The target was a PDZ domain-containing protein from Blastopirellula marina.

Target sequence: MTSWDLSRQVFGGMRLKDLEPQQRKDLGLSDDQLGLAVRHVGKYGDHAVAQKAGVQVGDVITSIAGIEDNVNESNLLARLANETKRGQEVEVTLLRNGKTQRTNFRLQ

Starting antibody Fv, numbered sequentially along each chain: VH: EVQLVESGGGLVQPDGSLRLSCAVSGYSDNDFFWINWIRQTPGKGLEWVASVDTDGLASYNPSVKGRITISRDGSKNTFYLQMNSLRAEDTAVYYCAKLDDTDDGPFLGVWGQGTLVTVSS VL: DIQLTQSPSSLSASVGDRVTITCRASKSLTSYGDNYLNWYQQKPGRAPKLLIYAASNLQSGVPSRFSGSGSGTHFTLTISSLQPEDFATYYCQQVKSSLYTFGQGTKVEIK

Predicted starting complex, target first:
């Protein structure tokens, strides 16, 4: 299973990227807080789940499925693959334009 | 506007190595996309070989297990297919193609002209 | 792996004929009404060119005589009135799995 398929299954089709230390400071994120920038959001079918939930490129994910600790995308994928089930509704907290927003979507 | 040009094909001995290049132009620095290598032979037709995204994350066809590496340079302009331990069955025309992820579906929307790799038997 | 089998492997037809090519998949290429099947045209010595995506969407710049339909494991490409420039090999391709696969091709020749 490729990372593209896994992103569809546990990320609603998002691809995420680490923030640089200065970017984290500018956003007010603590060293132990999750902060991954949305690099890409899938646009079709099973890959568009996060898009339909309103997630946009440039959003910074600070919580997903209750996970809030500072991990990279690969480790986050692995944790979600192990800790969630197909069809589970997950809550996402994100930063956009300095404001916290919440949304949710169902895992595929 | 987006254009892909392959290079690096040629004649190679069995068990040899070859690096193919895919030069990509006509895209914006903000674009996120995948470059795929597809090869074509009369016997096996079109076969997907490997994919790499603009952040360098790669995926491979199991059929090329351990022999092929796809990568990109830091400028995002050129993508590479490093092929090692080449065999007669690797003889093919190799295309690079850009996957377009659209609201109406993903597809290989832009292809290069192809570059021929011949592994002498 | 999702295997794609095209029918026929080759055909001869006259200009003006209606041509239908089928693609059968070993697993469903449909999820919640969304199809993951594309069609490409390839002329000798040239790269494939996208014709149809998501089973039925016509790519920009492709003549309206081309159409696609189907779902599940059965898909068709139709050329309503074959033209001289339609001599080519046609391939279906699935993008349901990231391990992309292609049909073996259908060569269209004019009588």
């Amino acid at each position: 299973m490729t990372s593209w398929d896994l992103s569809r299954q546990v990320f609603g089709g998002m691809r995420l990227k680490d923030l640089e230390p200065q970017q984290r400071k500018d956003l007010g994120l603590s060293d132990d807080q999750l902060g991954l920038a949305v690099r890409h959001v899938g646009k079709y079918g099973d890959h568009a789940v996060a898009q339909k939930a309103g997630v946009q490129v440039g959003d910074v994910i600070t919580s997903i499925a209750g996970i809030e600790d500072n991990v990279n995308e690969s480790n986050l994928l692995a944790r979600l693959a192990n800790e969630t089930k197909r069809g589970q509704e997950v809550e996402v907290t994100l930063l956009r334009n300095g404001k916290t927003q919440r949304t949710n979507f169902r895992l595929q | 506007e987006v254009q892909l040009v392959e290079s690096g094909g040629g004649l190679v001995q069995p068990d040899g190595s070859l690096r193919l290049s895919c030069a990509v132009s006509g895209y914006s620095d903000n674009d996120f996309f995948w470059i795929n290598w597809i090869r074509q032979t009369p016997g096996k037709g079109l076969e997907w070989v490997a994919s790499v995204d603009t952040d360098g994350l790669a995926s491979y066809n199991p059929s090329v297990k351990g022999r092929i590496t796809i990568s990109r340079d830091g400028s995002k302009n050129t993508f590479y297919l490093q092929m090692n331990s080449l065999r007669a069955e690797d003889t093919a025309v190799y295309y690079c193609a850009k996957l377009d992820d659209t609201d109406d579906g993903p597809f290989l929307g832009v292809w290069g002209q192809g570059t021929l790799v011949t592994v002498s038997s | 792996d999702i295997q794609l089998t095209q029918s026929p492997s080759s055909l001869s037809a006259s200009v003006g004929d209606r041509v239908t090519i089928t693609c059968r998949a070993s697993k469903s290429l449909t999820s919640y009404g969304d199809n993951y099947l594309n069609w490409y045209q390839q002329k000798p010595g040239r790269a494939p060119k996208l014709l149809i995506y998501a089973a039925s969407n016509l790519q920009s710049g492709v003549p309206s005589r081309f159409s696609g339909s189907g779902s599940g494991t059965h898909f068709t490409l139709t050329i309503s009135s074959l033209q001289p420039e339609d001599f080519a090999t046609y391939y279906c391709q699935q993008v349901k799995s990231s391990l992309y696969t292609f049909g073996q091709g259908t060569k269209v020749e004019i009588k």

Every structure you will meet was computed, and every binding outcome is a prediction rather than a measurement.

## Heavy D55Q

According to the structural model, heavy D55Q greatly decreased binding. This CDR-H2 aspartate had rested against target Arg39 and formed a salt bridge with it. With neutral glutamine, the antibody could not be placed reliably, which suggested that the negative charge mattered.

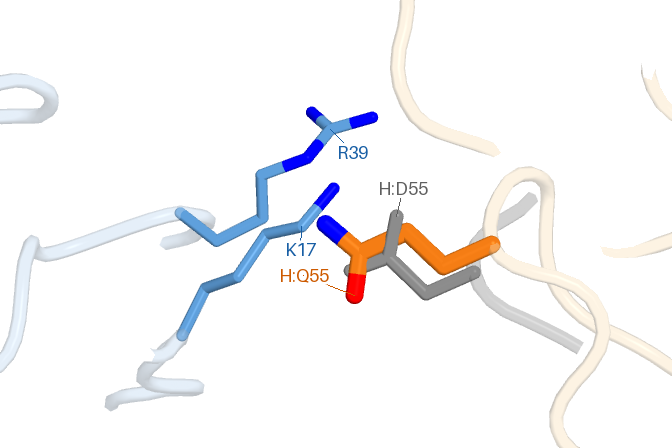
Heavy D55Q overlaid on the earlier pose, with the old side chain gray, the new one orange, and target Lys17 and Arg39 blue. Dashes in these pictures mark polar contacts in a single prediction; the text counts only contacts that most of the models share.

## Light S31Q

After light S31Q, the modelled interface was plausibly less stable. In CDR-L1, the serine had hydrogen-bonded to target Asp46. Glutamine can make such bonds too, but it may have been too long here, and the pose became uncertain.

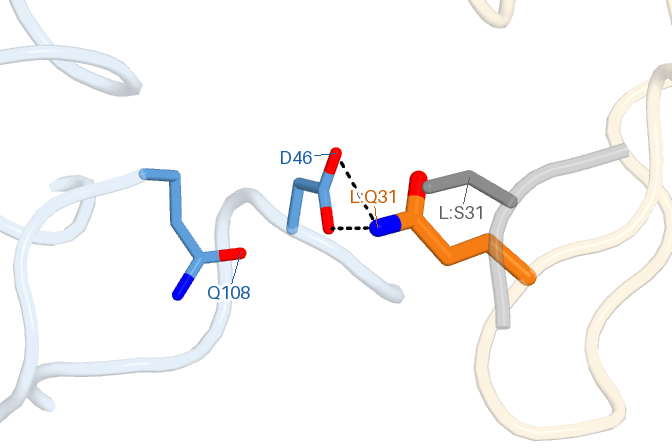
Light S31Q with target Asp46 and Gln108.

## Heavy G105L

Against the best design so far, heavy G105L lost heavily on predicted affinity. This CDR-H3 glycine had only grazed target Tyr44, yet leucine left no dependable pose. Perhaps the loop had no room for a side chain.

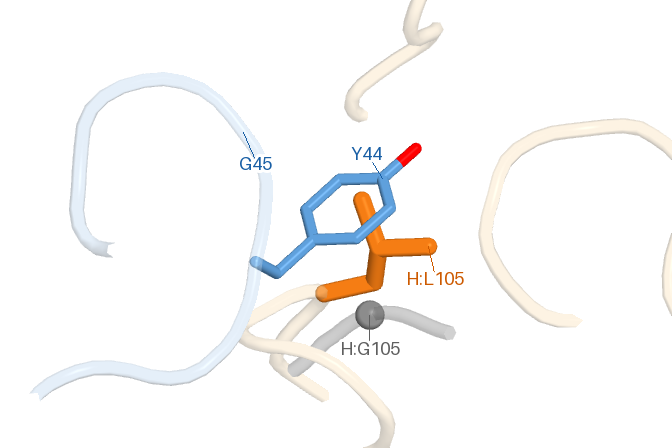
Heavy G105L overlaid on the earlier pose, with target Tyr44 and Gly45.

## Light K96R

Once light K96R was made, the antibody was expected to grip about as tightly as before. The CDR-L3 lysine had scarcely reached target Asp5. Arginine formed a salt bridge with target Asp46 but approached the like charge of target Arg8, while light Ser98 lost its hydrogen bond to target Asp5. These effects may have cancelled, and lysine stayed.

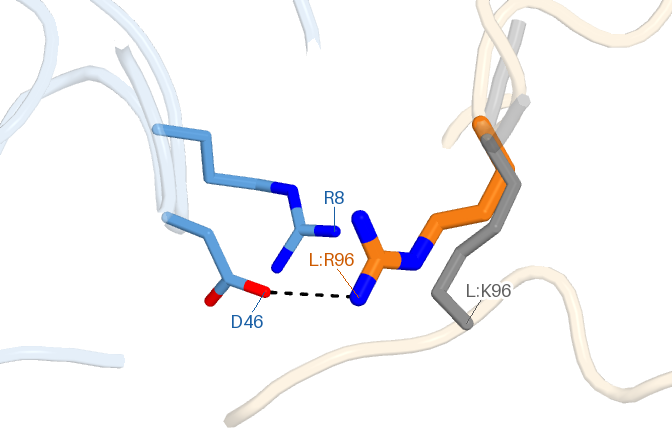
Light K96R with target Arg8 and Asp46.

## Heavy T102Y

For heavy T102Y, the prediction was a probable impairment, and a large one. The CDR-H3 threonine had just brushed target Lys43 and Tyr44. Tyrosine gave no trustworthy pose, possibly because of its bulk.

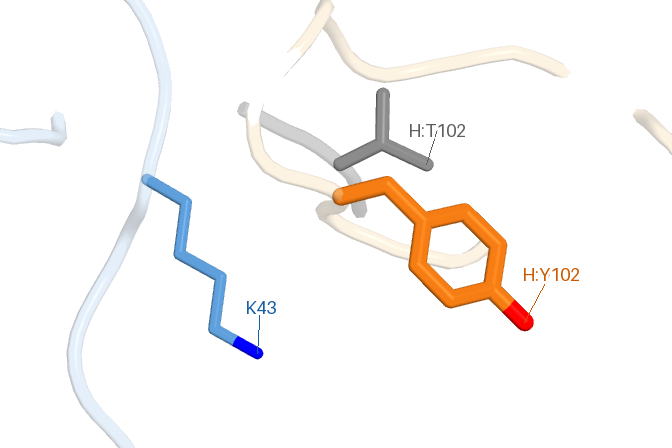
Heavy T102Y with target Lys43.

## Heavy G105T

In the structural model, heavy G105T sharply decreased binding. Glycine's faint contact with target Tyr44 again gave way to an uncertain pose. Since both a polar and a hydrophobic replacement had fared badly, the loop probably needed glycine's small size or backbone freedom.

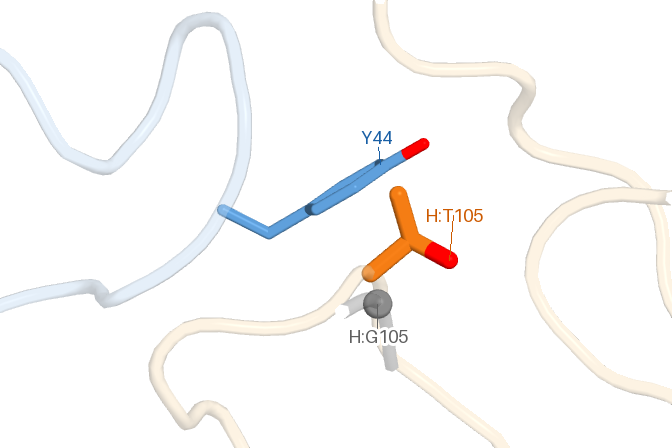
Heavy G105T overlaid on the earlier pose, with target Tyr44.

## Heavy D53M

The computed interface after heavy D53M was plausibly far less stable. This CDR-H2 aspartate had formed a salt bridge with target Arg15. Methionine cannot supply that charge, which may explain why no convincing pose emerged.

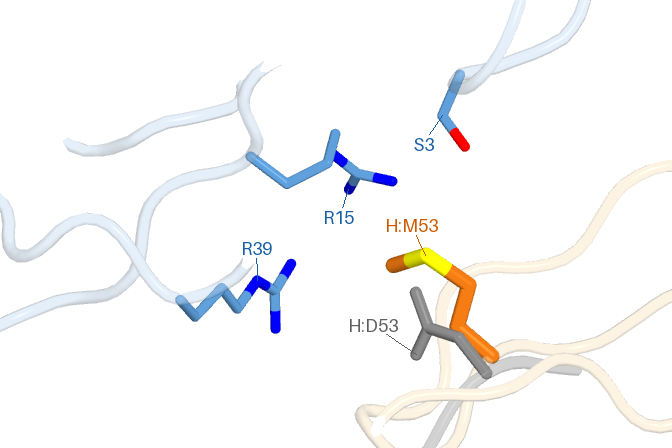
Heavy D53M with target Ser3, Arg15 and Arg39.

## Heavy D104F

The heavy D104F variant lost to the best design so far on predicted affinity. The CDR-H3 aspartate had only skimmed target Tyr44. You might imagine two aromatic rings stacking, but the pose with phenylalanine was unreliable, and the contacts left the loss unexplained.

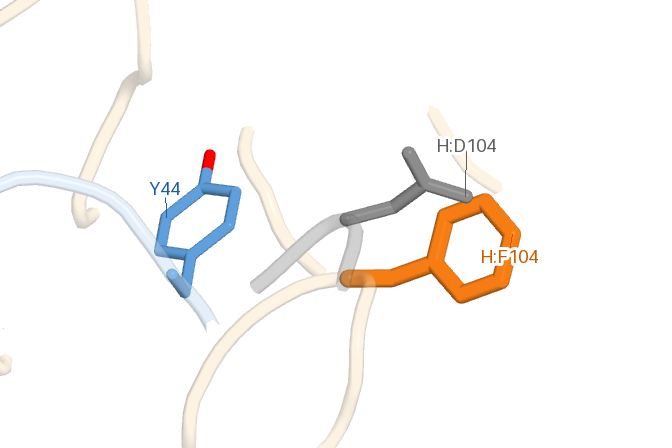
Heavy D104F with target Tyr44.

## Heavy F32T

With heavy F32T, the antibody was expected to grip far more loosely. In CDR-H1, the phenylalanine had lain against target Arg39 and His40, whose flat groups suit an aromatic ring. Threonine probably offered too little surface, and its placement was uncertain.

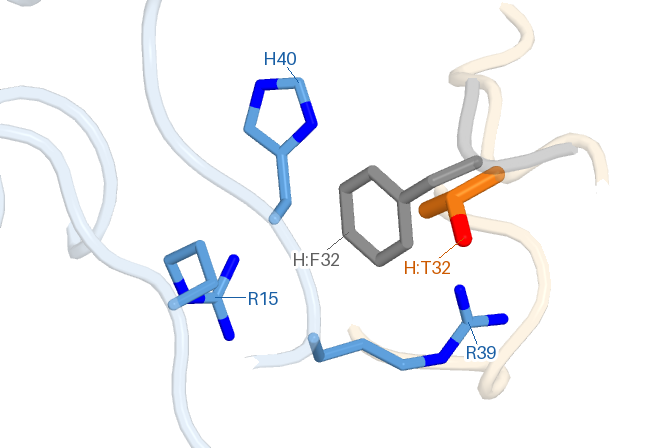
Heavy F32T overlaid on the earlier pose, with target Arg15, Arg39 and His40.

## Heavy D55E

For heavy D55E, the prediction was a probable improvement. Glutamate kept aspartate's packing and salt bridge with target Arg39, added packing against target Arg15 and Lys17, and formed a salt bridge with that lysine. Elsewhere, heavy Asp31 gained a backbone hydrogen bond to target Arg39, heavy Leu57 met target Arg15, and heavy Asp101 met target Lys43.

Remember that glutamine, with similar reach, had fared badly. The extra length apparently helped only when it carried a charge into this basic patch. This variant became the best design so far.

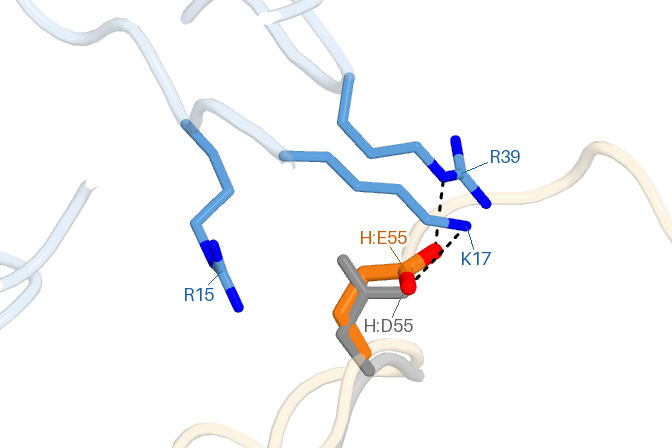
Heavy D55E with target Arg15, Lys17 and Arg39.

## Heavy L57E

According to the model, heavy L57E greatly decreased binding. The CDR-H2 leucine had nestled against target Ser3 and Arg15, whereas glutamate yielded no reliable pose. Even beside an arginine, nonpolar packing seemed more useful here than another acid.

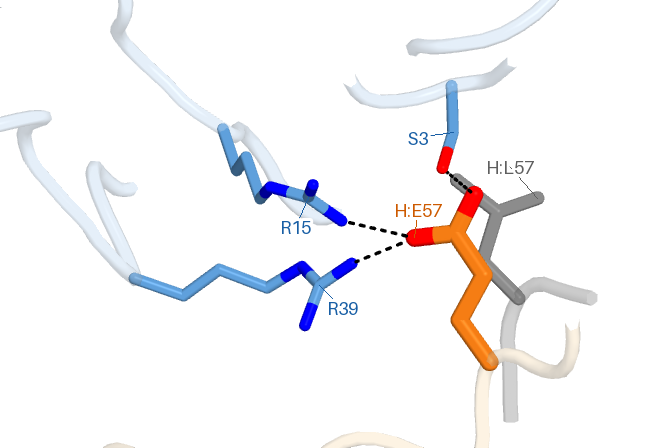
Heavy L57E with target Ser3, Arg15 and Arg39.

## Heavy S59F

After heavy S59F, the modelled interface was plausibly much less stable. At this CDR-H2 position, serine and phenylalanine both sat against target Thr2, so the contacts did not explain the drop. Crowding was one possibility.

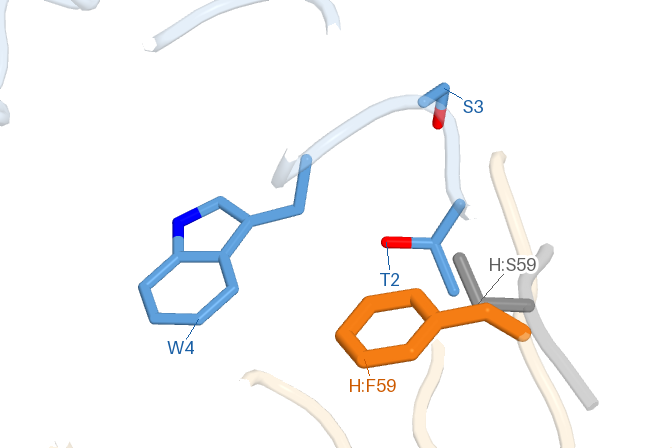
Heavy S59F with target Thr2, Ser3 and Trp4.

## Heavy D103E

Against the best design so far, heavy D103E won on predicted affinity. The CDR-H3 aspartate had hardly reached target Lys43, Tyr44 and Gln51. Glutamate settled against that lysine, presumably through its extra length, although no salt bridge appeared. The substitution was carried forward.

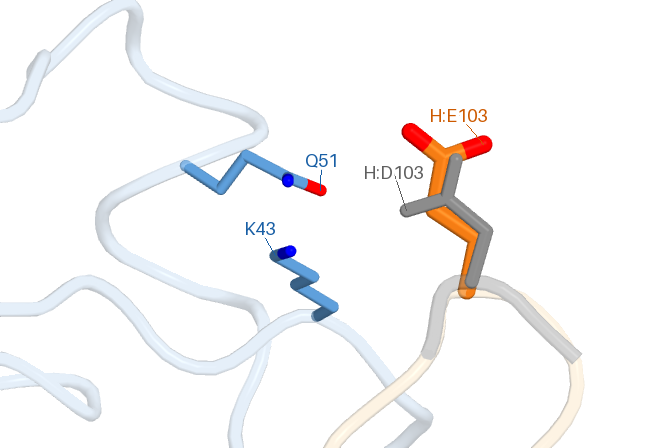
Heavy D103E with target Lys43 and Gln51.

## Heavy L99F

Once heavy L99F was made, the antibody was expected to grip more tightly. The CDR-H3 leucine had made no consistent target contact, but phenylalanine reached target Trp4. Heavy Asp101 and light Tyr36 also gained packing against that tryptophan, the aspartate adding a hydrogen bond to it.

In exchange, light Val95 lost its packing against target Trp4, and light Ser98 lost its packing against target Thr2 and its hydrogen bond to target Asp5. A snugger aromatic setting for the tryptophan apparently outweighed those losses, and the substitution was kept.

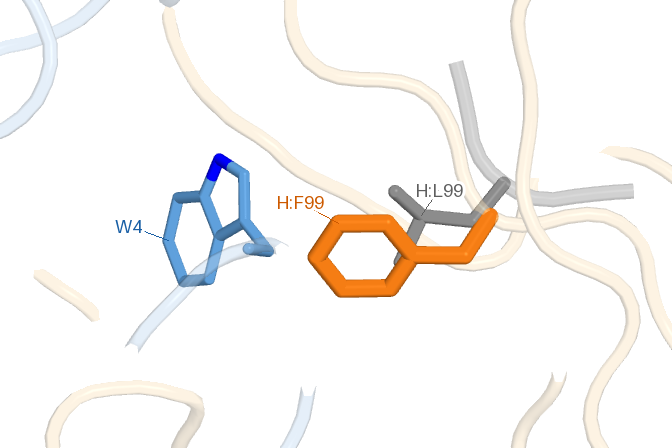
Heavy L99F with target Trp4.

## Heavy E103Y

Heavy E103Y was computed as a probable, severe impairment. By now the glutamate only brushed target Lys43, Tyr44 and Gln51, yet tyrosine left the pose in doubt. Both acids had been accommodated, so losing charge near the lysine or adding bulk may have been responsible.

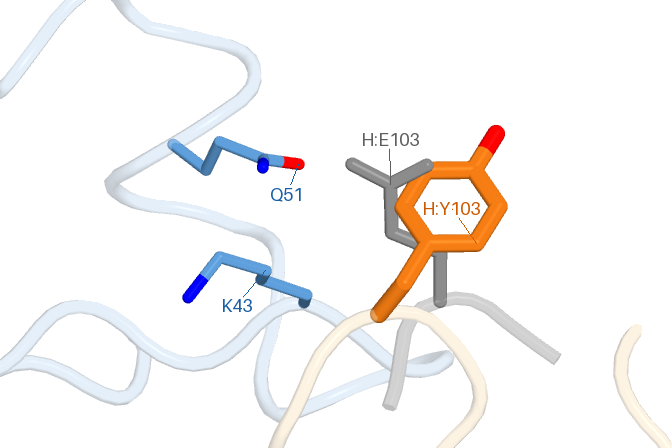
Heavy E103Y with target Lys43 and Gln51.

## Heavy F32I

In the structural model, heavy F32I strongly decreased binding. Isoleucine still met target Arg39 and His40 but lost the ring's contact with target Arg15. Heavy Glu55 lost its packing and salt bridge with target Lys17. Target Arg39 lost its backbone hydrogen bond with heavy Asp31 and now lay near the like charge of heavy Lys76.

Heavy Asp101 gained packing against target His40, and light Ser98 regained its hydrogen bond to target Asp5, evidently without compensating. Together with the threonine result, this suggested a need for the broad, flat ring.

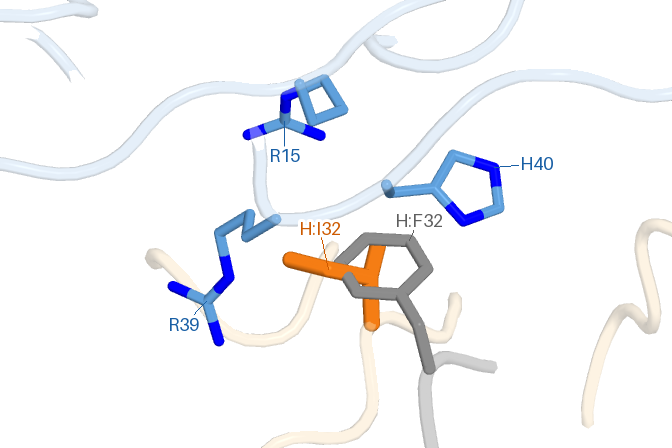
Heavy F32I with target Arg15, Arg39 and His40.

## Heavy D29E

After heavy D29E, the modelled interface was plausibly as stable as before. At this CDR-H1 position, either acid merely grazed target Arg39, so the extra length seemed to add nothing. Aspartate stayed.

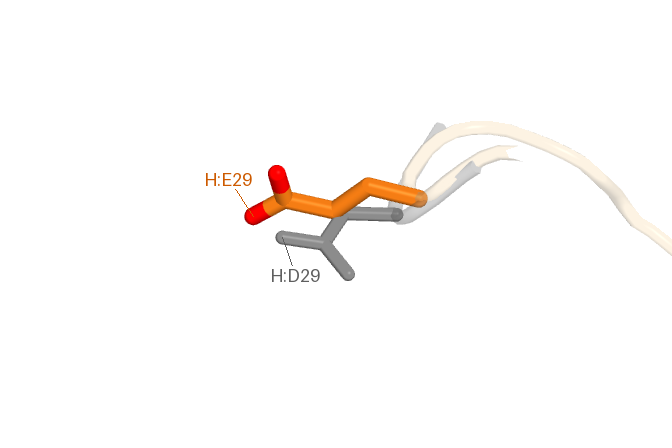
Heavy D29E, with no target residue close enough to be drawn.

## What the predictions favored

The overall best design carried heavy D55E/L99F/D103E. It had a confidently modelled interface and was predicted to bind far better than the starting antibody.

Final sequence: VH: EVQLVESGGGLVQPDGSLRLSCAVSGYSDNDFFWINWIRQTPGKGLEWVASVDTEGLASYNPSVKGRITISRDGSKNTFYLQMNSLRAEDTAVYYCAKFDDTEDGPFLGVWGQGTLVTVSS VL: DIQLTQSPSSLSASVGDRVTITCRASKSLTSYGDNYLNWYQQKPGRAPKLLIYAASNLQSGVPSRFSGSGSGTHFTLTISSLQPEDFATYYCQQVKSSLYTFGQGTKVEIK

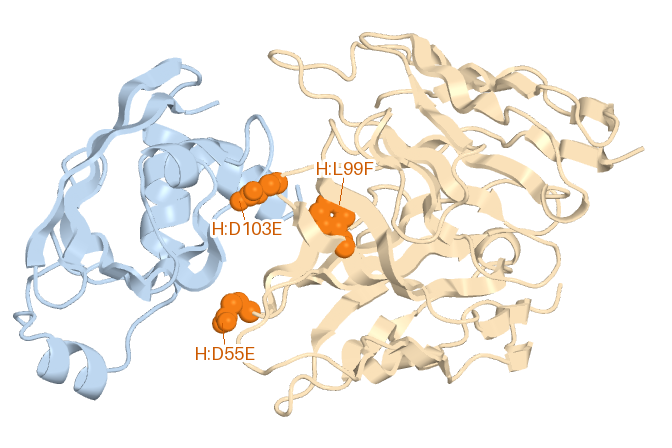
The whole final complex, with the target pale blue, the antibody pale orange and the side chains of heavy D55E/L99F/D103E as orange spheres.

So what did this target want? At its basic patch, the predictions favored well-placed acids: heavy Asp53 for target Arg15, and the longer heavy Glu55 for target Lys17 and Arg39. Beside them, they favored the aromatic ring of heavy Phe32 and the nonpolar surface of heavy Leu57.

Around target Trp4, they favored rings, namely heavy Trp34, Phe99 and Pro106 and light Tyr36, with heavy Asp101 hydrogen-bonding to target Trp4 and His40. Light Ser31, Asp34, Asn35 and Tyr36 held the target loop from Tyr44 to Asp46 through packing and hydrogen bonds. Of these positions, only heavy 99 and light 31 were varied, so the rest of that picture came from modelled contacts alone.

Finally, the predictions favored glutamate at heavy 103, glycine at heavy 105, and small polar side chains at heavy 59, heavy 102 and light 31. They argued against neutralizing the salt-bridging acids, putting an acid at heavy 57, or placing bulky rings at heavy 102 through 104, even where the existing residue hardly met the target.